# Antibody Fv variants against a PhnB-like protein

The target is a PhnB-like domain-containing protein from Pseudooceanicola.

Target sequence: MRVQPFLMFQGTAAEAAETYAGLFPDGSFRIEQAGPDGEAMLLKVSIGGQDLSFLESPVPHAFGFTPTFSLKVDCDTRAEVDHLYGALIDGGSALMELGEYPFSPWYGWLTDRFGLSWQIGISPTE

Starting Fv, numbered sequentially along each chain: VH: QVQLVQSGAEVKKPGSSVKVSCKASGYTYKYLYIHWVRQAPGQGLEWIGYIILSNGNTEYNQKFKDKATITADESTNTAYMELSSLRSEDTAVYYCARLHLLDNYWGQGTLVTVSS VL: DIQMTQSPSTLSASVGDRVTITCSASSSVMLLHWYQQKPGKAPKLLIYTASNLQSGVPARFSGSGSGTEFTLTISSLQPDDFATYYCHQAFGGQRTFGQGTKVEVK

Folding the sequences together gives this model.
């Protein structure tokens, strides 16, 4: 039995999948199910060793992503943090500005332009 | 060490505009946030908004979204705040600041006086 | 927007008094800071993340609280502590200061 994060987007699933897959060196995505006009409805995304499913909602909803759930990226270097943060903050907003914190030498918390919450930083050695 | 140096005091007529500058130096961050905060005489601090110097990304207090325009010039490490349609209640000291918990620095403040 | 309300607005005290200032938020706050400001000067960070003392701040200052209720305490007021104090919420896209608490000589 496996657990897999399953994310529902409202018009942006394919764009988000392509964006995220391009940011990670091991990133990839594929369309698993397409609609009658060839539009992506279900995508499989692999980033940072994590498999995800992205659903394009067939109907509009009044709810969306909240910061209660985040994808957390454990980086080894400031350059990796800067790369991901810089790409994801474009069109998004900061919850915690990129900088030094007592719990991490380089960390930021943001909501990206698709509404997904990310926590990106250098983890303490453990 | 981070330093924030602001432009000098301004005296303006109602209905005009003013542009205050804030030059940042001594930092190594790629994504430096510069906040703007105002303080009217005898009053408390009000947050206006911020800009990320390197990419121009901004966030505004809703109260000021039609009053203030925050811009940046990365080539000179300078943030700008323009106040439009000035009124007497816009008379205040305007600070730029780095408001990070482990990196907290304030500019010297710029007094903007709006008088008839 | 998270509204930050300080109490009291003005506080008269004598040197040696224990001073308590409160800050209430309209919703939960993760990054709550306390600033001190003296006339004609920029604010100075005293306490970050509710309870952590900034380097160089005297031990008589302390902060406590979580969620929506926060407290700044000065255990024994000194002449240098007559100033205005602000709480500041720094989490999320909107940043808000409390209206301030002026601590003045009795």
């Amino acid at each position: 039995m496996r657990v897999q994060p399953f994310l529902m987007f409202q018009g942006t699933a394919a764009e988000a999948a392509e964006t995220y897959a391009g940011l990670f060196p091991d990133g990839s995505f594929r369309i698993e199910q397409a609609g009658p006009d060839g539009e992506a409805m279900l995508l499989k995304v692999s980033i940072g060793g994590q498999d995800l499913s992205f659903l394009e909602s067939p109907v509009p909803h009044a709810f969306g992503f909240t910061p209660t759930f985040s994808l957390k990226v454990d980086c080894d270097t400031r350059a990796e943090v800067d790369h991901l943060y810089g790409a994801l903050i474009d069109g998004g907003s900061a919850l915690m500005e990129l900088g030094e914190y007592p719990f991490s030498p380089w960390y930021g918390w943001l909501t990206d332009r698709f509404g997904l919450s990310w926590q990106i930083g250098i983890s303490p050695t453990e | 060490q981070v330093q924030l140096v602001q432009s000098g005091a301004e005296v303006k007529k109602p209905g005009s505009s003013v542009k205050v500058s804030c030059k940042a130096s001594g930092y190594t961050y790629k994504y430096l946030y510069i906040h703007w905060v105002r303080q009217a005489p005898g009053q408390g601090l009000e947050w206006i908004g911020y800009i990320i110097l390197s990419n121009g990304n901004t966030e505004y207090n809703q109260k000021f979204k039609d009053k203030a325009t925050i811009t940046a010039d990365e080539s000179t490490n300078t943030a700008y705040m323009e106040l439009s349609s000035l009124r007497s209640e816009d008379t205040a000291v305007y600070y730029c600041a780095r408001l990070h918990l482990l990196d907290n620095y304030w500019g010297q403040g710029t007094l903007v006086t709006v008088s008839s | 927007d998270i509204q930050m309300t300080q109490s009291p607005s003005t506080l008269s005290a004598s040197v040696g008094d224990r001073v308590t200032i409160t800050c209430s938020a309209s919703s939960s706050v993760m990054l709550l800071h306390w600033y001190q400001q003296k006339p004609g000067k920029a604010p100075k960070l005293l306490i970050y993340t509710a309870s952590n003392l900034q380097s160089g701040v005297p031990a008589r200052f302390s902060g406590s609280g979580s969620g929506t209720e926060f407290t700044l305490t000065i255990s024994s007021l000194q002449p240098d502590d007559f100033a205005t104090y602000y709480c500041h919420q720094a989490f999320g896209g909107q940043r808000t200061f409390g209206q301030g608490t002026k601590v003045e000589v009795k």

All structures and binding outcomes here are computed predictions, not measurements.

## Variant 1

What does G to P at light-chain position 93, in CDR-L3, do?

It is predicted to improve binding and becomes the baseline. Glycine only grazes target A94, while proline brushes S93, A94 and L95 along the same strand. With contacts this light, the benefit may come from a stiffer loop.

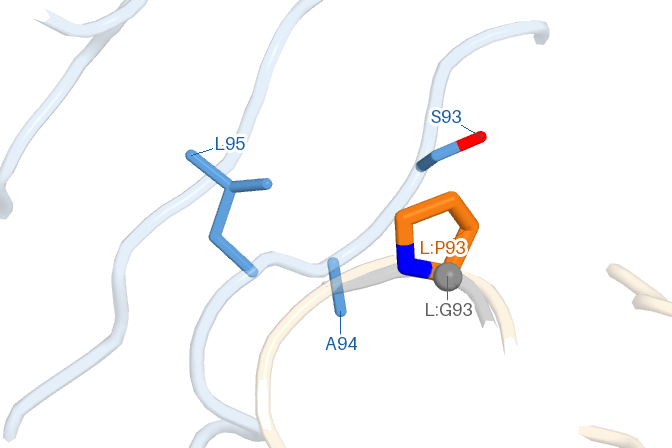
Light-chain G to P at position 93 beside target S93, A94 and L95, with the old residue gray, the new orange and the target blue. Each close-up shows one of several predicted models, with close polar atoms joined by dashes; the text follows the consensus of the predictions, so the two can differ.

## Variant 2

How do Y to M at heavy-chain position 29 (CDR-H1) and M to F at light-chain position 30 (CDR-L1) fare together?

The pair ranks higher, and both are kept. Heavy-chain M29 rests against target W106 as the tyrosine did, while light-chain residue 30 switches from target W109 to M96. Either could improve the hydrophobic fit, but their effects cannot be separated.

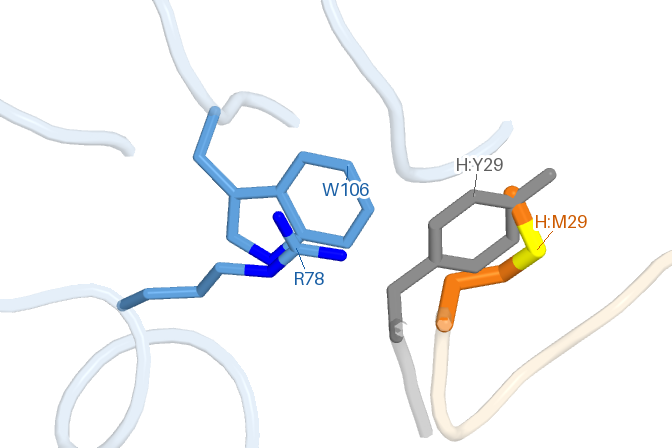
Heavy-chain Y to M at position 29, with target R78 and W106.

## Variant 3

What follows from Y to F at heavy-chain position 33, in CDR-H1?

This variant outperforms the baseline in silico and replaces it. Without its hydroxyl, the ring packs against target Y85 instead of hydrogen bonding to it, and still meets A94 and E97. Heavy-chain Y50 gains packing on target A94, and heavy-chain H100 a backbone hydrogen bond to target E97. That glutamate loses its salt bridge with light-chain R95 and its packing with heavy-chain H35, but the gains apparently outweigh this.

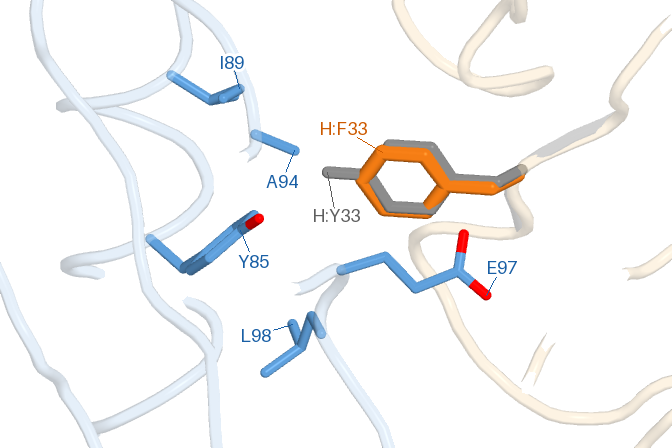
Heavy-chain Y to F at position 33, with target Y85, I89, A94, E97 and L98.

## Variant 4

What about P to G at light-chain position 93?

The reversion ranks lower, so proline stays. The light contact with target S93 through L95 disappears, as does a hydrogen bond from heavy-chain N57 to the backbone of target G92. This supports the idea that proline steadies the interface.

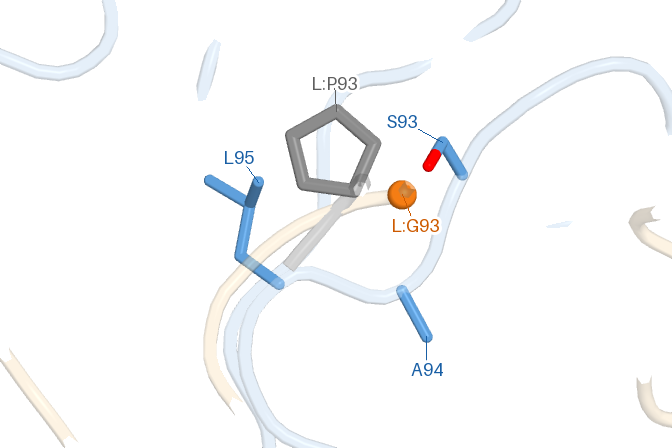
Light-chain P to G at position 93, with target S93, A94 and L95.

## Variant 5

How does K in CDR-L3 fare, through G to K at light-chain position 92?

It is predicted to be severely damaging and is dropped. Glycine forms a backbone-to-backbone hydrogen bond with target L95. Lysine lies against L95 and hydrogen bonds to target S93, but forfeits that backbone pairing. The backbone bond between heavy-chain H100 and target E97 also goes.

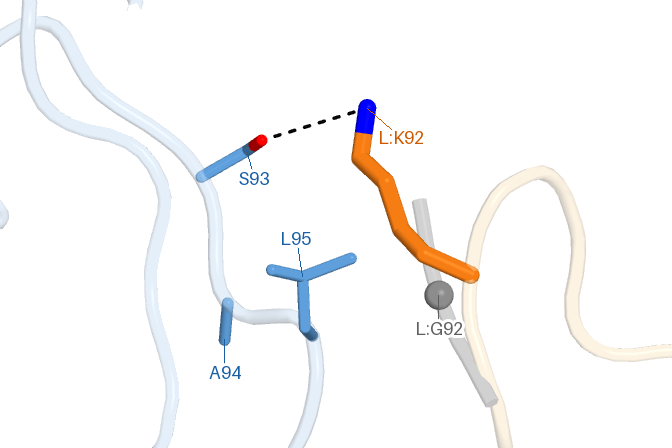
Light-chain G to K at position 92, with target S93, A94 and L95.

## Variant 6

What happens with G to V at light-chain position 92?

Valine ranks far lower, and glycine remains. The bond to target L95 is lost, and valine finds no lasting contact. Farther off, heavy-chain M29 and Y31 lose their packing on target W106 and L98, respectively. Two such different replacements faring alike suggests that the loop needs glycine's small size or backbone freedom.

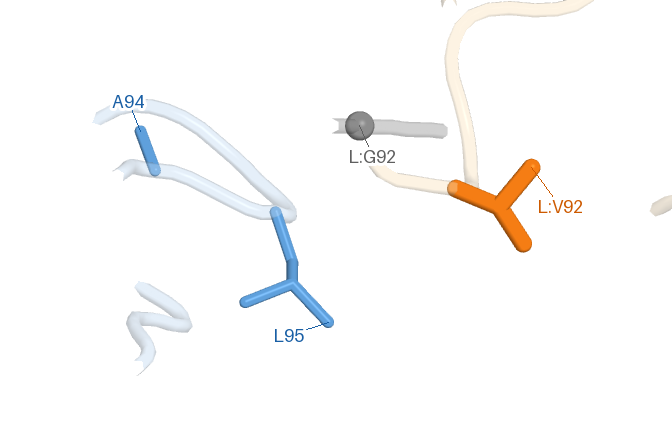
Light-chain G to V at position 92, with target A94 and L95.

## Variant 7

What comes of pairing M to Y at heavy-chain position 29 with L to F at heavy-chain position 99, in CDR-H3?

Together they are predicted to diminish binding sharply, and neither is kept. Tyrosine still meets target W106, while phenylalanine gives up leucine's faint contact with target E97. Although the light-chain R95 salt bridge returns, heavy-chain H100 loses its bond to target E97 and heavy-chain L102 leaves target Y101. The bulkier ring may disturb CDR-H3, but it is not tested alone.

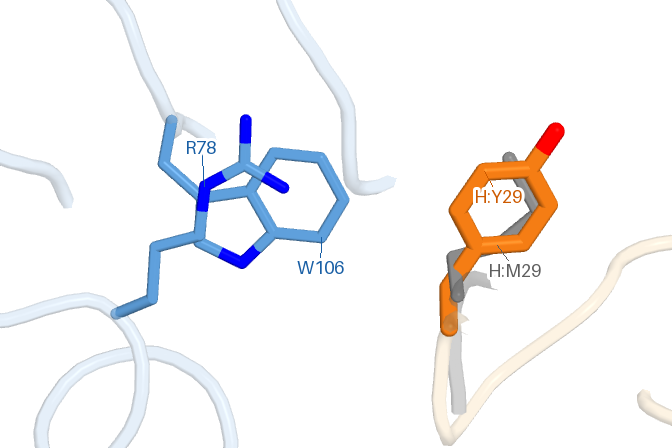
Heavy-chain M to Y at position 29, with target R78 and W106.

## Variant 8

How do F to I at light-chain position 30 and F to D at light-chain position 91, in CDR-L3, compare with the baseline?

They underperform in silico, so both phenylalanines stay. Isoleucine loses hold of target M96. Aspartate merely skims target L95, where the ring covered L95, M96 and W109. A charge probably suits this hydrophobic patch poorly, though either substitution could be responsible.

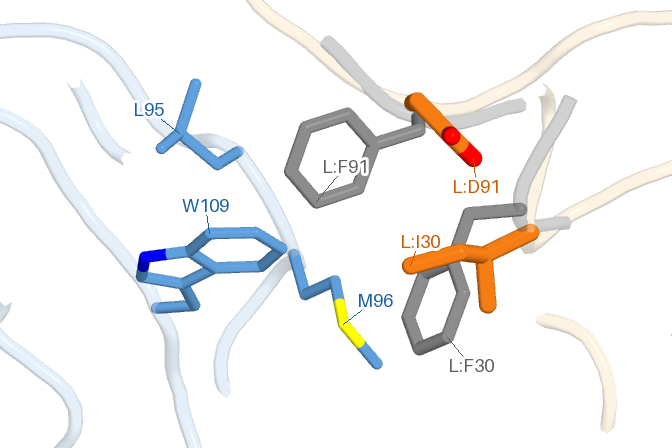
Light-chain F to D at position 91 and F to I at position 30, with target L95, M96 and W109.

## Variant 9

What is the effect of H to Y at heavy-chain position 100, in CDR-H3?

It is predicted to impair binding greatly, and histidine is retained. Tyrosine keeps the contact with target G99 and the hydrogen bond to the E100 backbone. However, it packs against E100 in place of Y101 and loses the backbone bond to E97. Other heavy-chain packing on target Y85, A94 and Y101 also goes, suggesting that the larger ring shifts the fit.

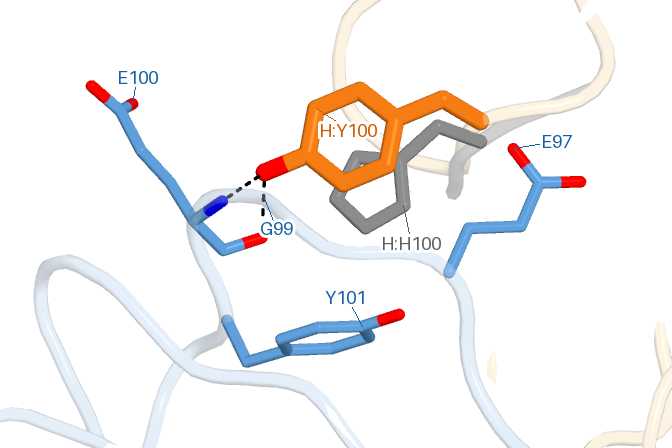
Heavy-chain H to Y at position 100, with target E97, G99, E100 and Y101.

## Variant 10

Where does F to Y at light-chain position 91 rank?

It ranks lower, leaving the baseline unchanged. The ring holds target M96 and W109 but no longer L95. Target A94 loses contacts with heavy-chain Y50 and light-chain R95, and target E97 its bond with heavy-chain H100. The added hydroxyl may be hard to accommodate on this nonpolar surface.

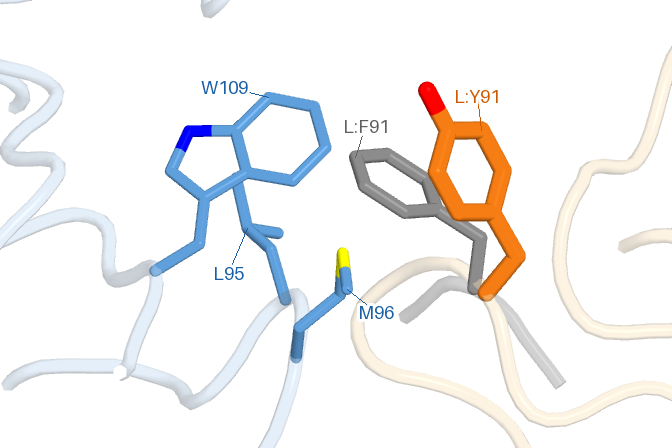
Light-chain F to Y at position 91, with target L95, M96 and W109.

## Variant 11

What does I to T at heavy-chain position 52, in CDR-H2, change?

It is predicted to be highly damaging and is set aside. Isoleucine sits against I89 on a target helix. Threonine, smaller and more polar, seems unable to hold that hydrophobic contact, and heavy-chain Y50 also stops packing against target A94.

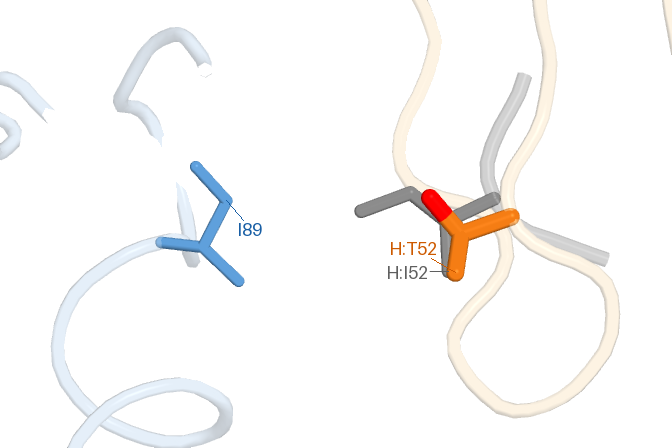
Heavy-chain I to T at position 52, with target I89.

## Variant 12

What if F to Y at heavy-chain position 33 accompanies F to Y at light-chain position 91?

The combination underperforms by a wide margin in silico and is not adopted. Heavy-chain Y33 again hydrogen bonds to target Y85, while light-chain Y91 retains only target W109. The light-chain R95 salt bridge reappears, but heavy-chain Y50 and N57 lose hydrogen bonds to the target backbone. The drop exceeds that of variant 10, consistent with a preference for phenylalanine at heavy-chain position 33.

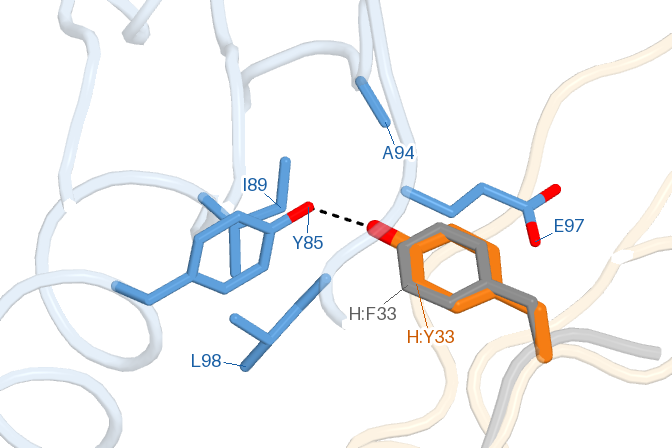
Heavy-chain F to Y at position 33, with target Y85, I89, A94, E97 and L98.

## Variant 13

How do L to P at heavy-chain position 32 (CDR-H1) and L to G at heavy-chain position 101 (CDR-H3) turn out?

They are predicted to diminish binding, so both leucines remain. Position 32 has no stable target contact either way. Glycine gives up the packing on target Y101, which light-chain L31 now meets, and heavy-chain Y50, N57 and H100 lose contacts too. The cause could be lost packing, a loop reshaped by proline, or both.

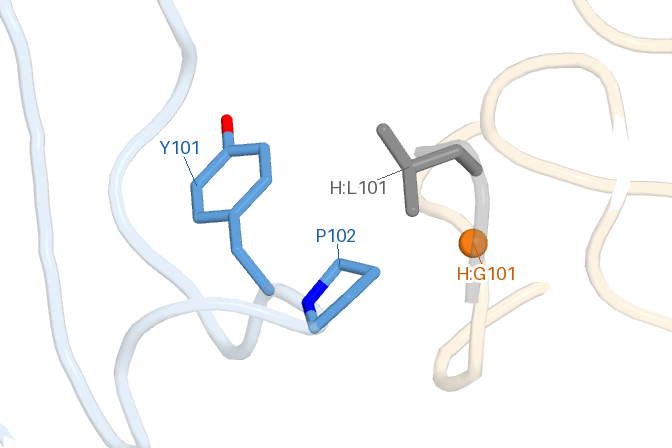
Heavy-chain L to G at position 101, with target Y101 and P102.

## Variant 14

What results from A to G at light-chain position 90, in CDR-L3?

It is predicted to be tolerated, ranking about level with the baseline, which keeps alanine. Both residues only graze target L95, so the methyl group seems to contribute little.

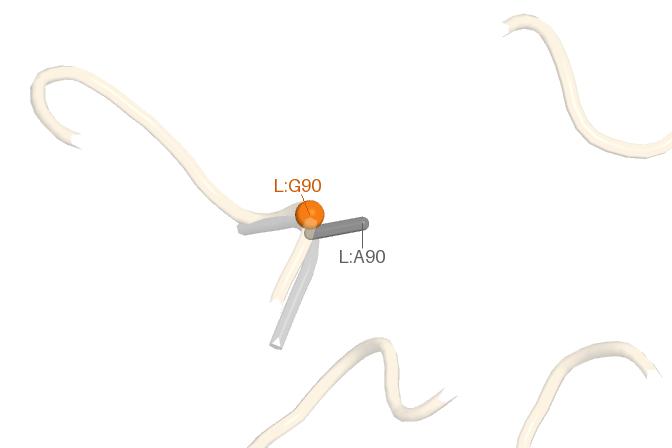
Light-chain A to G at position 90, with no target residue near enough to draw.

## What does this target want from a binder?

The best design is variant 3, which ranks far higher than the start and has a confidently predicted interface. It carries heavy-chain M29 and F33 with light-chain F30 and P93.

Final sequence: VH: QVQLVQSGAEVKKPGSSVKVSCKASGYTMKYLFIHWVRQAPGQGLEWIGYIILSNGNTEYNQKFKDKATITADESTNTAYMELSSLRSEDTAVYYCARLHLLDNYWGQGTLVTVSS VL: DIQMTQSPSTLSASVGDRVTITCSASSSVFLLHWYQQKPGKAPKLLIYTASNLQSGVPARFSGSGSGTEFTLTISSLQPDDFATYYCHQAFGPQRTFGQGTKVEVK

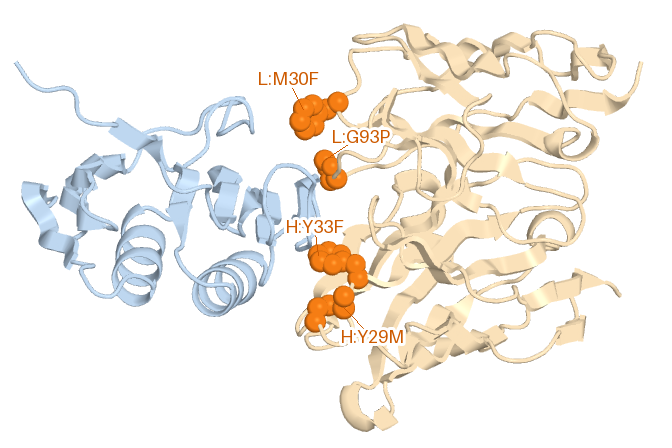
The final complex, with the target pale blue, the binder pale orange and the substituted side chains as orange spheres.

The predictions favor nonpolar side chains on the target's hydrophobic patches: heavy-chain F33 on target Y85 and A94, heavy-chain I52 on target I89, and light-chain F91 on target L95, M96 and W109. Heavy-chain M29 and light-chain F30 are supported only as a pair.

They also favor hydrogen bonds to the target backbone. Light-chain G92 pairs with target L95, with proline preferred beside it, and heavy-chain H100 fits the target loop from E97 to Y101. Target E97 keeps polar partners in heavy-chain R98 and H35, while its salt bridge to light-chain R95 appears dispensable.

The same predictions argue against hydroxyls on the rings at heavy-chain 33 and light-chain 91, a side chain at light-chain 92, a larger ring at heavy-chain 100, and a small polar residue at heavy-chain 52.